Researcher: The target is a DUF58 domain-containing protein from unclassified Candidatus Omnitrophota.

Target sequence: MANALTWLTPAFINRLEALQLSVKWVRAGNRLGGRFPINRRGSSVEFADYAAYCAGDDIRAIDWNLYARLDRLFVKTYKEEVALSVELLVDATPSMGLPSPEKFERAKRLAVSLGYVGLAGGHHVRLSWICAGSTPAGPWCHRRNDLFRLAELAAETGVDAQVSLADWMERAAITLRLRGGQAILITDGMSRPADFFRALHVLMVRNLEVKVIQVLTPQELHPARLLQGGRLVDSETGATHELAYTPAELERAVAEHNETLVRFCKRHGIPFARHRLDESLETFITKTLPVHGFLE

Starting minibinder: MKIEAEFEDKYKELFKLAIALAKGDTENGKKLRKKAIQAVVKLHKLIKESDDDDKNYYFFNIIRVVIAIAKFEQEDDDD

Structure prediction before any mutation:
């Protein structure tokens, strides 16, 4: 317990509090159903400004005192400050434990950190684990002090049985009764591209604001360094085994797979960022994520 | 070459081996490493000769197994 939380230093928590999740703002009135698609309780409404009345505006929004003074019709407009529902969807399939347990540990810390950014912003946050097992989604959290509850739940969670991302997402959309808001998918991206695309489509057709973070080791991105000369050596016998592909072919296959995922996300307006394990968590969150449309 | 059910079973078995190696299970580690090396050698040839649309996905997964093998050998050498 105590060691599982040592990474949450006061300095790091303060940095998270200076950040906010990037969200679309919904203007009051007829934004064509573009209100953030959520089922939410209680939200604060902040007055934004006055705008000249246009045909089709809600006449109940007219400021009759301003009309009395200026002899012109104005409507109040509001910046709709709503409590978002933030779904943190964390891949817990077996590939997240490869090449070592540190990858899943980093994914968990990333989820807890982004969860706290959501909590500090007044949002509701839930952790869900993508796996075939019966690992339940965590509870909805909404208080800053729930940071430690998120961290404890993450510390208790390990990788579990394999499941297709799309199959899991289809079931989760129903069983979790997605409340709208944001869905942040944290995965190593080791799904077949079609499975990955189908999974994201499930979220998009439900009007969720989807964001994707890929977590990889440097060795997974640049495997040529591990295959000096394209050979695999049995250290017990000294026997060598030639691989049928060159290091260059391997690097190209990795790059093409990853680029396929990136291109799909870009085409659909889905923010995508890649976290390498050799980059500090703090640097990724405070420097990389803001420039990729995750945080402000 | 197309992805056959037998290939998928061998691929799943390779993942189980890689997970065991990644956890540092030294009881059966040398045996597991030997099996993983043999599986990598066989499977990567089949993948390279394949014209399957998921070819790059399989290559990427083989890389993770190679990394797991390499990490296990470093730790095993301390014995």
């Amino acid at each position: 317990m105590a060691n599982a939380l040592t990474w949450l230093t006061p300095a790091f928590i303060n940095r998270l509090e200076a950040l906010q999740l990037s969200v679309k703002w919904v203007r009051a009135g007829n934004r064509l159903g573009g209100r953030f698609p959520i089922n939410r309780r209680g939200s604060s409404v902040e007055f934004a400004d006055y705008a000249a009345y246009c045909a089709g505006d809600d006449i109940r929004a007219i400021d009759w005192n301003l009309y009395a003074r200026l002899d012109r019709l104005f409507v109040k407009t509001y910046k709709e400050e709503v409590a978002l529902s933030v779904e943190l969807l964390v891949d817990a399939t077996p590939s997240m434990g490869l090449p070592s347990p540190e990858k899943f540990e980093r994914a968990k810390r990333l989820a807890v950190s982004l969860g706290y950014v959501g909590l500090a912003g007044g949002h509701h946050v839930r952790l869900s684990w993508i796996c075939a097992g019966s690992t339940p989604a965590g509870p909805w959290c909404h208080r800053r002090n729930d940071l430690f509850r998120l961290a404890e739940l993450a510390a208790e969670t390990g990788v579990d049985a394999q499941v297709s991302l799309a199959d899991w997402m289809e079931r989760a959309a129903i069983t979790l009764r997605l409340r709208g808001g944001q869905a942040i998918l944290i995965t190593d991206g080791m799904s077949r591209p079609a499975d990955f695309f189908r999974a994201l489509h499930v979220l998009m057709v439900r009007n969720l604001e989807v964001k994707v973070i890929q977590v990889l080791t440097p060795q997974e991105l640049h495997p040529a360094r591990l295959l000096q000369g394209g050979r695999l050596v049995d250290s017990e016998t000294g026997a060598t085994h030639e691989l049928a592909y060159t290091p260059a072919e391997l690097e190209r296959a990795v790059a093409e797979h990853n680029e396929t995922l990136v291109r799909f996300c870009k085409r659909h307006g889905i923010p995508f960022a890649r976290h390498r394990l050799d980059e500090s968590l703090e640097t990724f969150i405070t420097k990389t994520l803001p420039v990729h449309g995750f945080l402000e | 070459m197309k992805i056959e059910a037998e290939f998928e079973d061998k691929y799943k078995e390779l993942f189980k081996l890689a997970i065991a190696l990644a956890k540092g299970d030294t009881e059966n580690g040398k045996k597991l490493r030997k099996k993983a090396i043999q599986a990598v050698v066989k499977l990567h040839k089949l993948i390279k000769e394949s014209d399957d649309d998921d070819k790059n996905y399989y290559f990427f997964n083989i890389i993770r197994v190679v990394i797991a093998i390499a990490k296990f050998e470093q730790e095993d050498d301390d014995d």

All structures and effects here are computed predictions, not measurements.

On the binder's third helix, Phe60 packs against target Met190, Leu216, Glu220, Val254 and His257, and Ile63 against Pro223 and Leu250. Does Phe60His/Ile63Gly weaken binding?

Modeller: No, predicted binding looks unaffected. His60 keeps all those partners except Leu216 and hydrogen-bonds to target Asn258, perhaps offsetting the packing lost with Gly63. The starting design remains the incumbent.

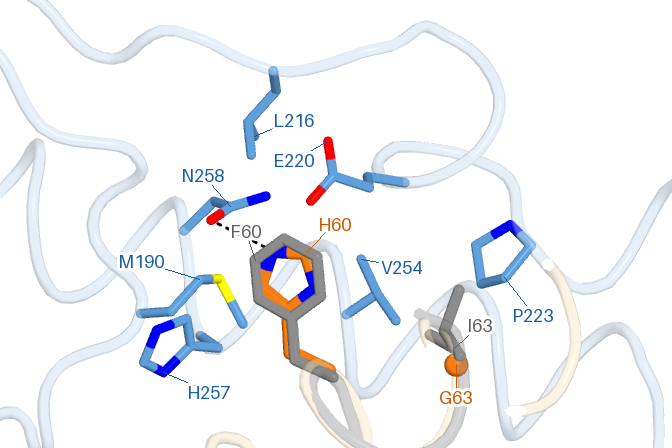
Phe60His/Ile63Gly near target Met190, Pro223 and Asn258, with old side chains gray, new ones orange and target residues blue. These views use one predicted model apiece and draw its polar contacts as dashes; some don't hold up in repeat predictions, and the text doesn't count them.

Researcher: His44, on helix two, contacts target Leu243, Tyr245 and the Ala244 backbone. Arg64 touches Ser95, Leu98 and Met190 and salt-bridges Glu220, near Lys103. Is His44Tyr/Arg64Gln likely to strengthen binding?

Modeller: Yes, likely, and both carry forward. Tyr44 packs against Leu243 and Tyr245. Gln64 hydrogen-bonds to Glu220 and the Ser95 backbone without placing positive charge beside Lys103. That relief may help, though neither mutation is tested alone.

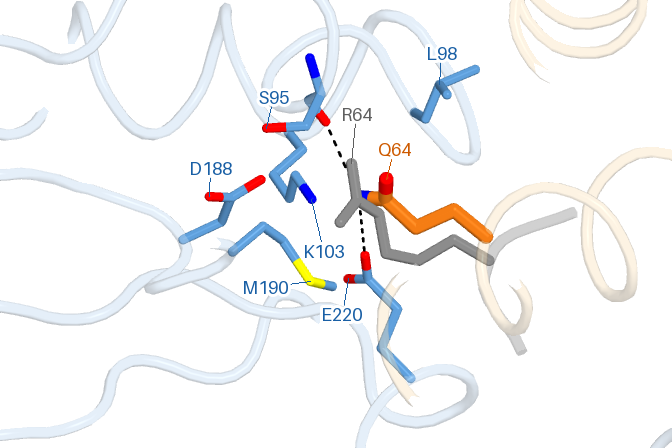
Arg64Gln among target Ser95, Lys103 and Glu220.

Researcher: Lys48 contacts target Ala244 and Tyr245 and salt-bridges Glu249. Say whether Lys48Val raises binding.

Modeller: It doesn't; predicted binding is flat, so the incumbent stays. Valine keeps the packing but loses the polar bonds, while binder Tyr44 gains backbone hydrogen bonds to Ala244 and Tyr245, possibly compensating.

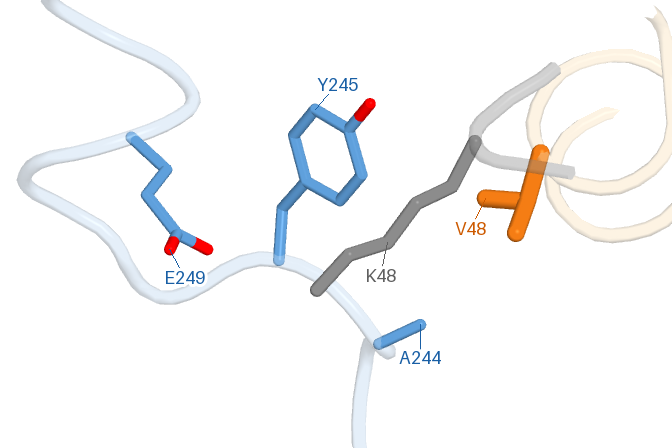
Lys48Val beside target Ala244, Tyr245 and Glu249.

Researcher: Gln74, in the binder's tail, grazes target Leu226. Would you expect Gln74Ser to destabilise the complex?

Modeller: No, stability likely stays the same. Serine makes no lasting contact, but there was little to lose. The incumbent stands.

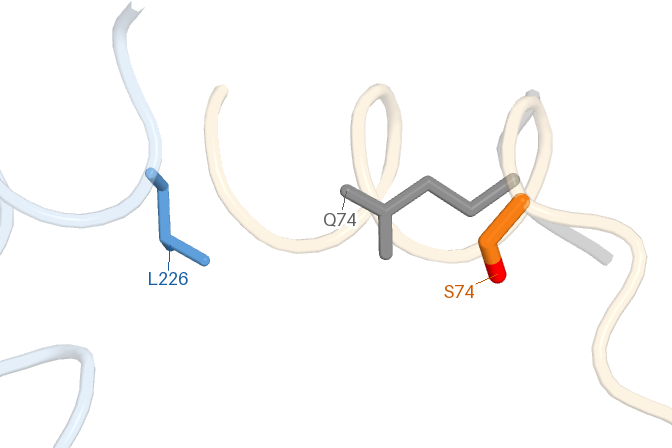
Gln74Ser near target Leu226.

Researcher: Ile37 rests on target Leu232, Asp234 and His241. Asn56 touches Ala253 and hydrogen-bonds to Glu256, while Tyr57 lies against Ser191, Arg192 and His257. Assess whether Ile37Phe/Asn56His/Tyr57Glu gains or loses affinity.

Modeller: It likely loses a great deal and is dropped. Phe37 adds Val233, but His56 loses contact and Glu57 keeps only Arg192. Its new salt bridge comes as binder Glu4 and Glu8 lose theirs to that arginine. Disruption at the start of helix three is a plausible cause.

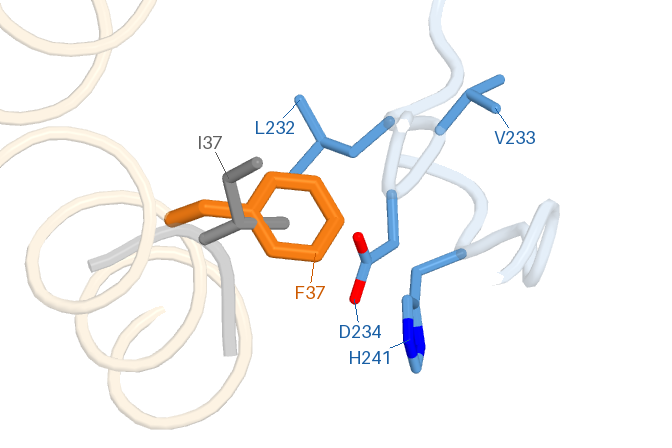
Ile37Phe by target Leu232, Val233 and His241, with the old binder overlaid on the new pose.

Researcher: Phe15, on helix one, covers target Pro94, Ser95 and Leu98. Choose a label for Phe15Met: beneficial, detrimental or neutral.

Modeller: Neutral, as predicted, and not kept. Methionine makes no steady contact, suggesting that the ring's packing is dispensable.

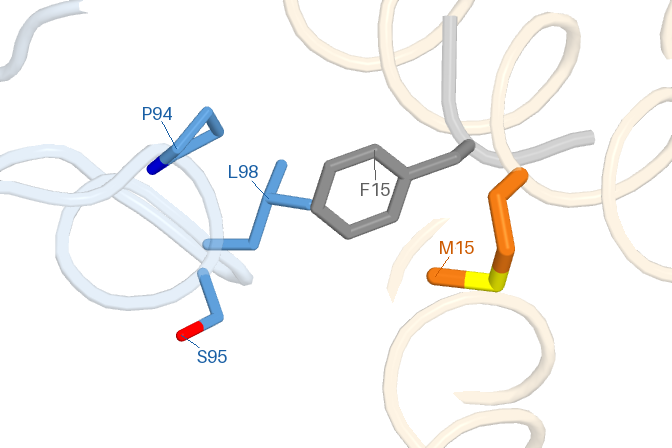
Phe15Met near target Pro94, Ser95 and Leu98.

Researcher: Take Phe15 again, with loop residue Gly24, which has no stable target contact. Does Phe15Ile/Gly24Asn weaken binding?

Modeller: No, modelled binding is about the same, and the incumbent holds. Ile15 just brushes Pro94 and Leu98, and Asn24 stays clear of the target. Position 15 again looks tolerant.

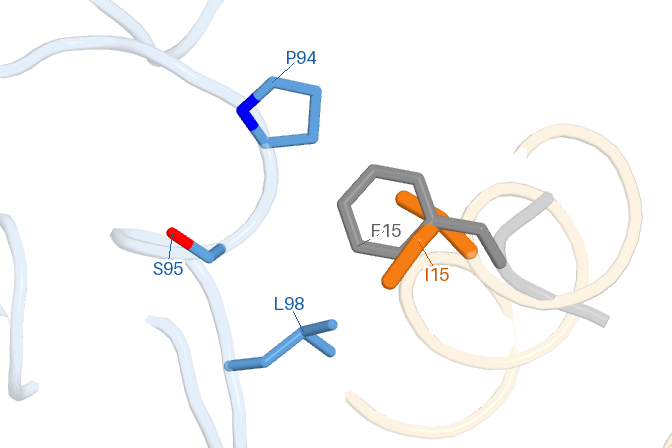
Phe15Ile near target Pro94, Ser95 and Leu98.

Researcher: Lys48 pairs with target Glu249, and Asn56 with Glu256. Is Lys48Leu/Asn56Tyr likely to strengthen binding?

Modeller: No, it probably weakens it greatly, so neither is kept. Leu48 only skims Tyr245. Tyr56 packs against Ala253 and Glu256 without the hydrogen bond. Since valine is tolerated at 48, suspicion falls more on position 56.

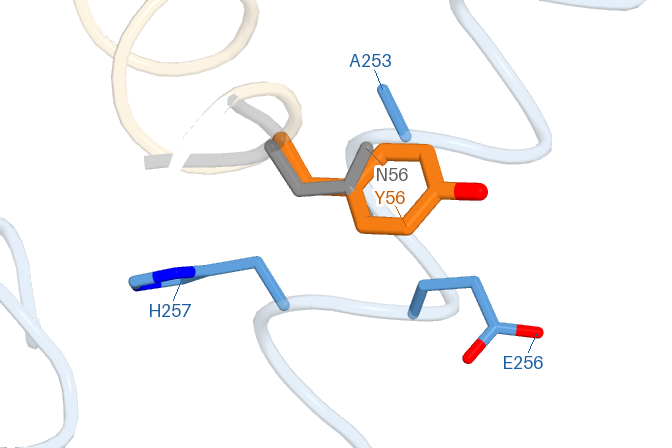
Asn56Tyr beside target Ala253, Glu256 and His257.

Researcher: Asp77, in the acidic tail, has no steady target partner. Say whether Asp77Ala raises binding.

Modeller: It doesn't; computed binding is flat. Alanine finds no partner either, so this charge seems unimportant. The incumbent is unchanged.

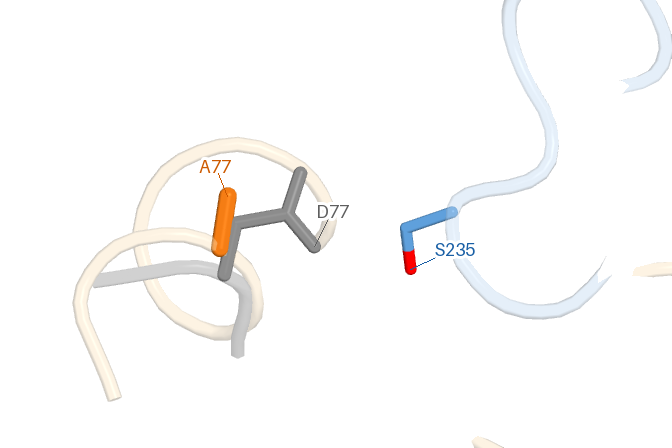
Asp77Ala with target Ser235.

Researcher: Tyr44 packs against target Leu243 and Tyr245, Asn56 bonds to Glu256, and Tyr58 both packs against and hydrogen-bonds to Arg192. Would you expect Tyr44Ile/Asn56Met/Tyr58Glu to destabilise the complex?

Modeller: Yes, likely severely, and it is discarded. Ile44 retains its packing and Glu58 salt-bridges Arg192, but Met56 touches only Ala253. Losing the Glu256 hydrogen bond again accompanies a large drop, although the other mutations may contribute.

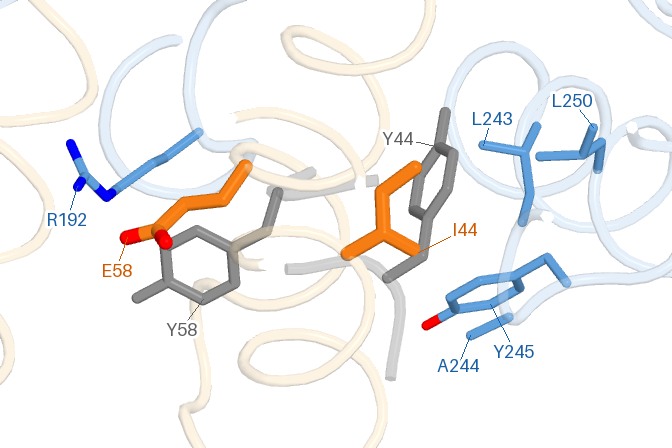
Tyr44Ile and Tyr58Glu with target Arg192, Leu243 and Tyr245.

Researcher: Ile47 lightly touches target Tyr245, as Gln74 does Leu226. Assess whether Ile47Asp/Gln74Glu gains or loses affinity.

Modeller: It likely loses affinity, so the incumbent stays. Asp47 hydrogen-bonds to Tyr245, Glu74 makes no steady contact, and binder Glu8 and Arg33 lose salt bridges. Serine is harmless at 74, so a charge replacing hydrophobic Ile47 may be the larger problem.

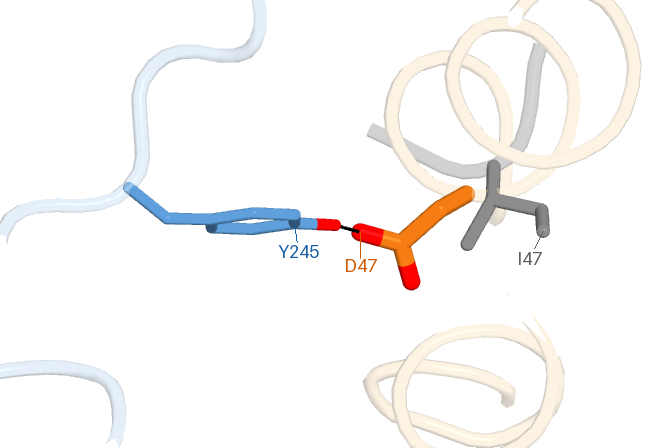
Ile47Asp beside target Tyr245, with the old binder overlaid on the new pose.

Researcher: Val66, on helix three, touches target Leu227. Is Val66Leu beneficial, detrimental or neutral?

Modeller: Beneficial, by prediction, and it joins the incumbent. Leucine keeps Leu227 and also reaches Leu243, probably filling hydrophobic space that valine leaves open. The gain comes despite binder Arg33 losing its salt bridges to target Asp234 and Glu236.

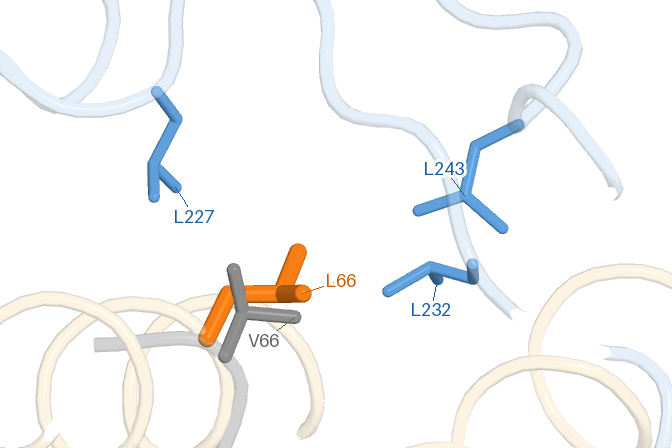
Val66Leu among target Leu227, Leu232 and Leu243.

Researcher: Glu4, on helix one, lies against target Arg192. Does Glu4Ser weaken binding?

Modeller: No, predicted binding looks unaffected, and Glu4 stays. Serine loses the contact, which is apparently peripheral.

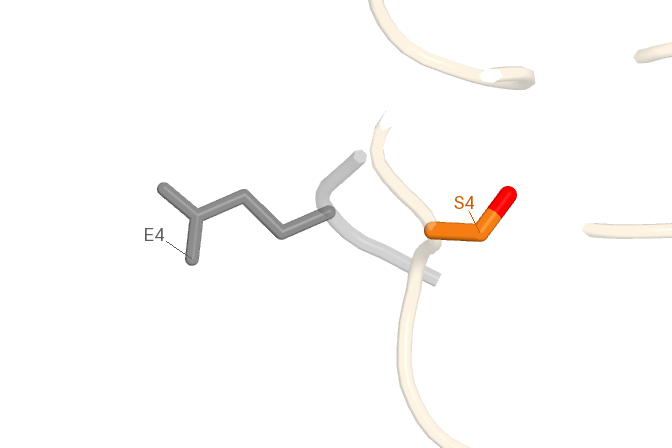
Glu4Ser, with the old binder overlaid on the new pose and no target residue close enough to draw.

Researcher: Ile19 touches target Gly97 and Leu98, Gln38 has no steady partner, and Ile63 touches Pro223 and Leu250. Is Ile19Leu/Gln38Lys/Ile63Ala likely to strengthen binding?

Modeller: Yes, likely, and all three enter the incumbent. Leu19 adds Pro94, and Lys38 settles against acidic Glu236. Ala63 keeps only Leu250, while binder Phe59 gains Leu250 and Leu66 gains Tyr245. A smaller residue may let its neighbours fit closer, but the credit can't be divided.

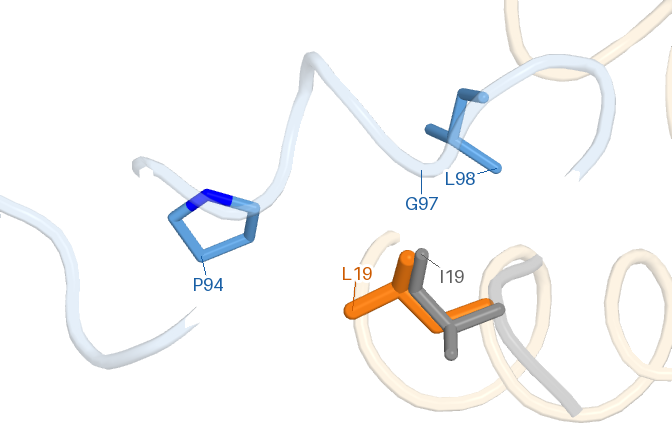
Ile19Leu against target Pro94, Gly97 and Leu98.

Researcher: Asn61 packs against target Met190, and Ile62 grazes Leu250. Say whether Asn61His/Ile62Phe raises binding.

Modeller: It doesn't; it lowers predicted binding and is set aside. His61 adds a hydrogen bond to the Met190 backbone, and Phe62 packs against Leu243, Tyr245 and Leu250. However, binder Tyr44 loses a hydrogen bond to Glu249, and Phe60 leaves Glu220. The added bulk may displace them, though the contacts don't settle the cause.

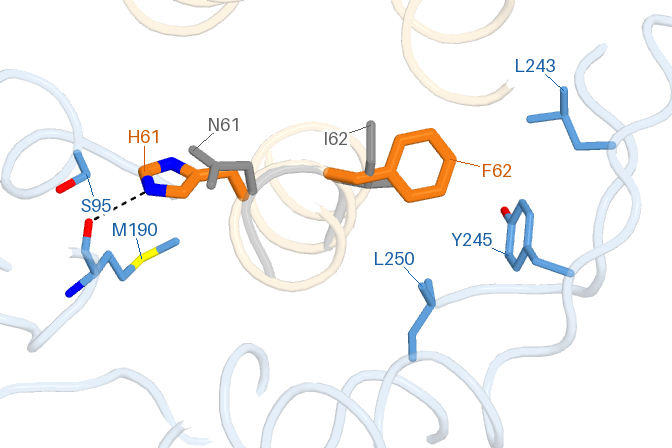
Asn61His/Ile62Phe near target Met190, Leu243, Tyr245 and Leu250.

Researcher: Which design is best overall?

Modeller: The one carrying Ile19Leu/Gln38Lys/His44Tyr/Ile63Ala/Arg64Gln/Val66Leu. It has a confidently modelled interface and is predicted to bind far better than the start.

Final sequence: MKIEAEFEDKYKELFKLALALAKGDTENGKKLRKKAIKAVVKLYKLIKESDDDDKNYYFFNIAQVLIAIAKFEQEDDDD

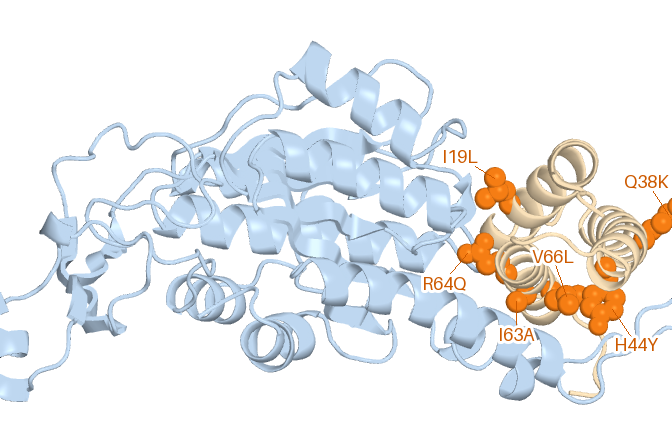
The final complex, with the target pale blue, the binder pale orange and mutated side chains as orange spheres.

Researcher: What does this target want from a binder?

Modeller: The predictions favor an interface centred on the binder's third helix. Keep Asn56 facing target Glu256, and Tyr57 and Tyr58 around Arg192. Phe59, Phe60 and Ile67 supply hydrophobic packing, and leucine at 66 has the clearest individual support. The best design also has neutral, polar Gln64 between target Glu220 and Lys103, a small residue at 63, Leu19 on Leu98, Tyr44 on Tyr245 and Lys38 by Glu236. Binder positions 4, 15, 48, 74 and 77 each tolerate some change.

The predictions argue against replacing Asn56, which changes in every large loss, though never alone. With the same caveat, avoid acids at 47, 57 and 58, and extra bulk at 61 and 62.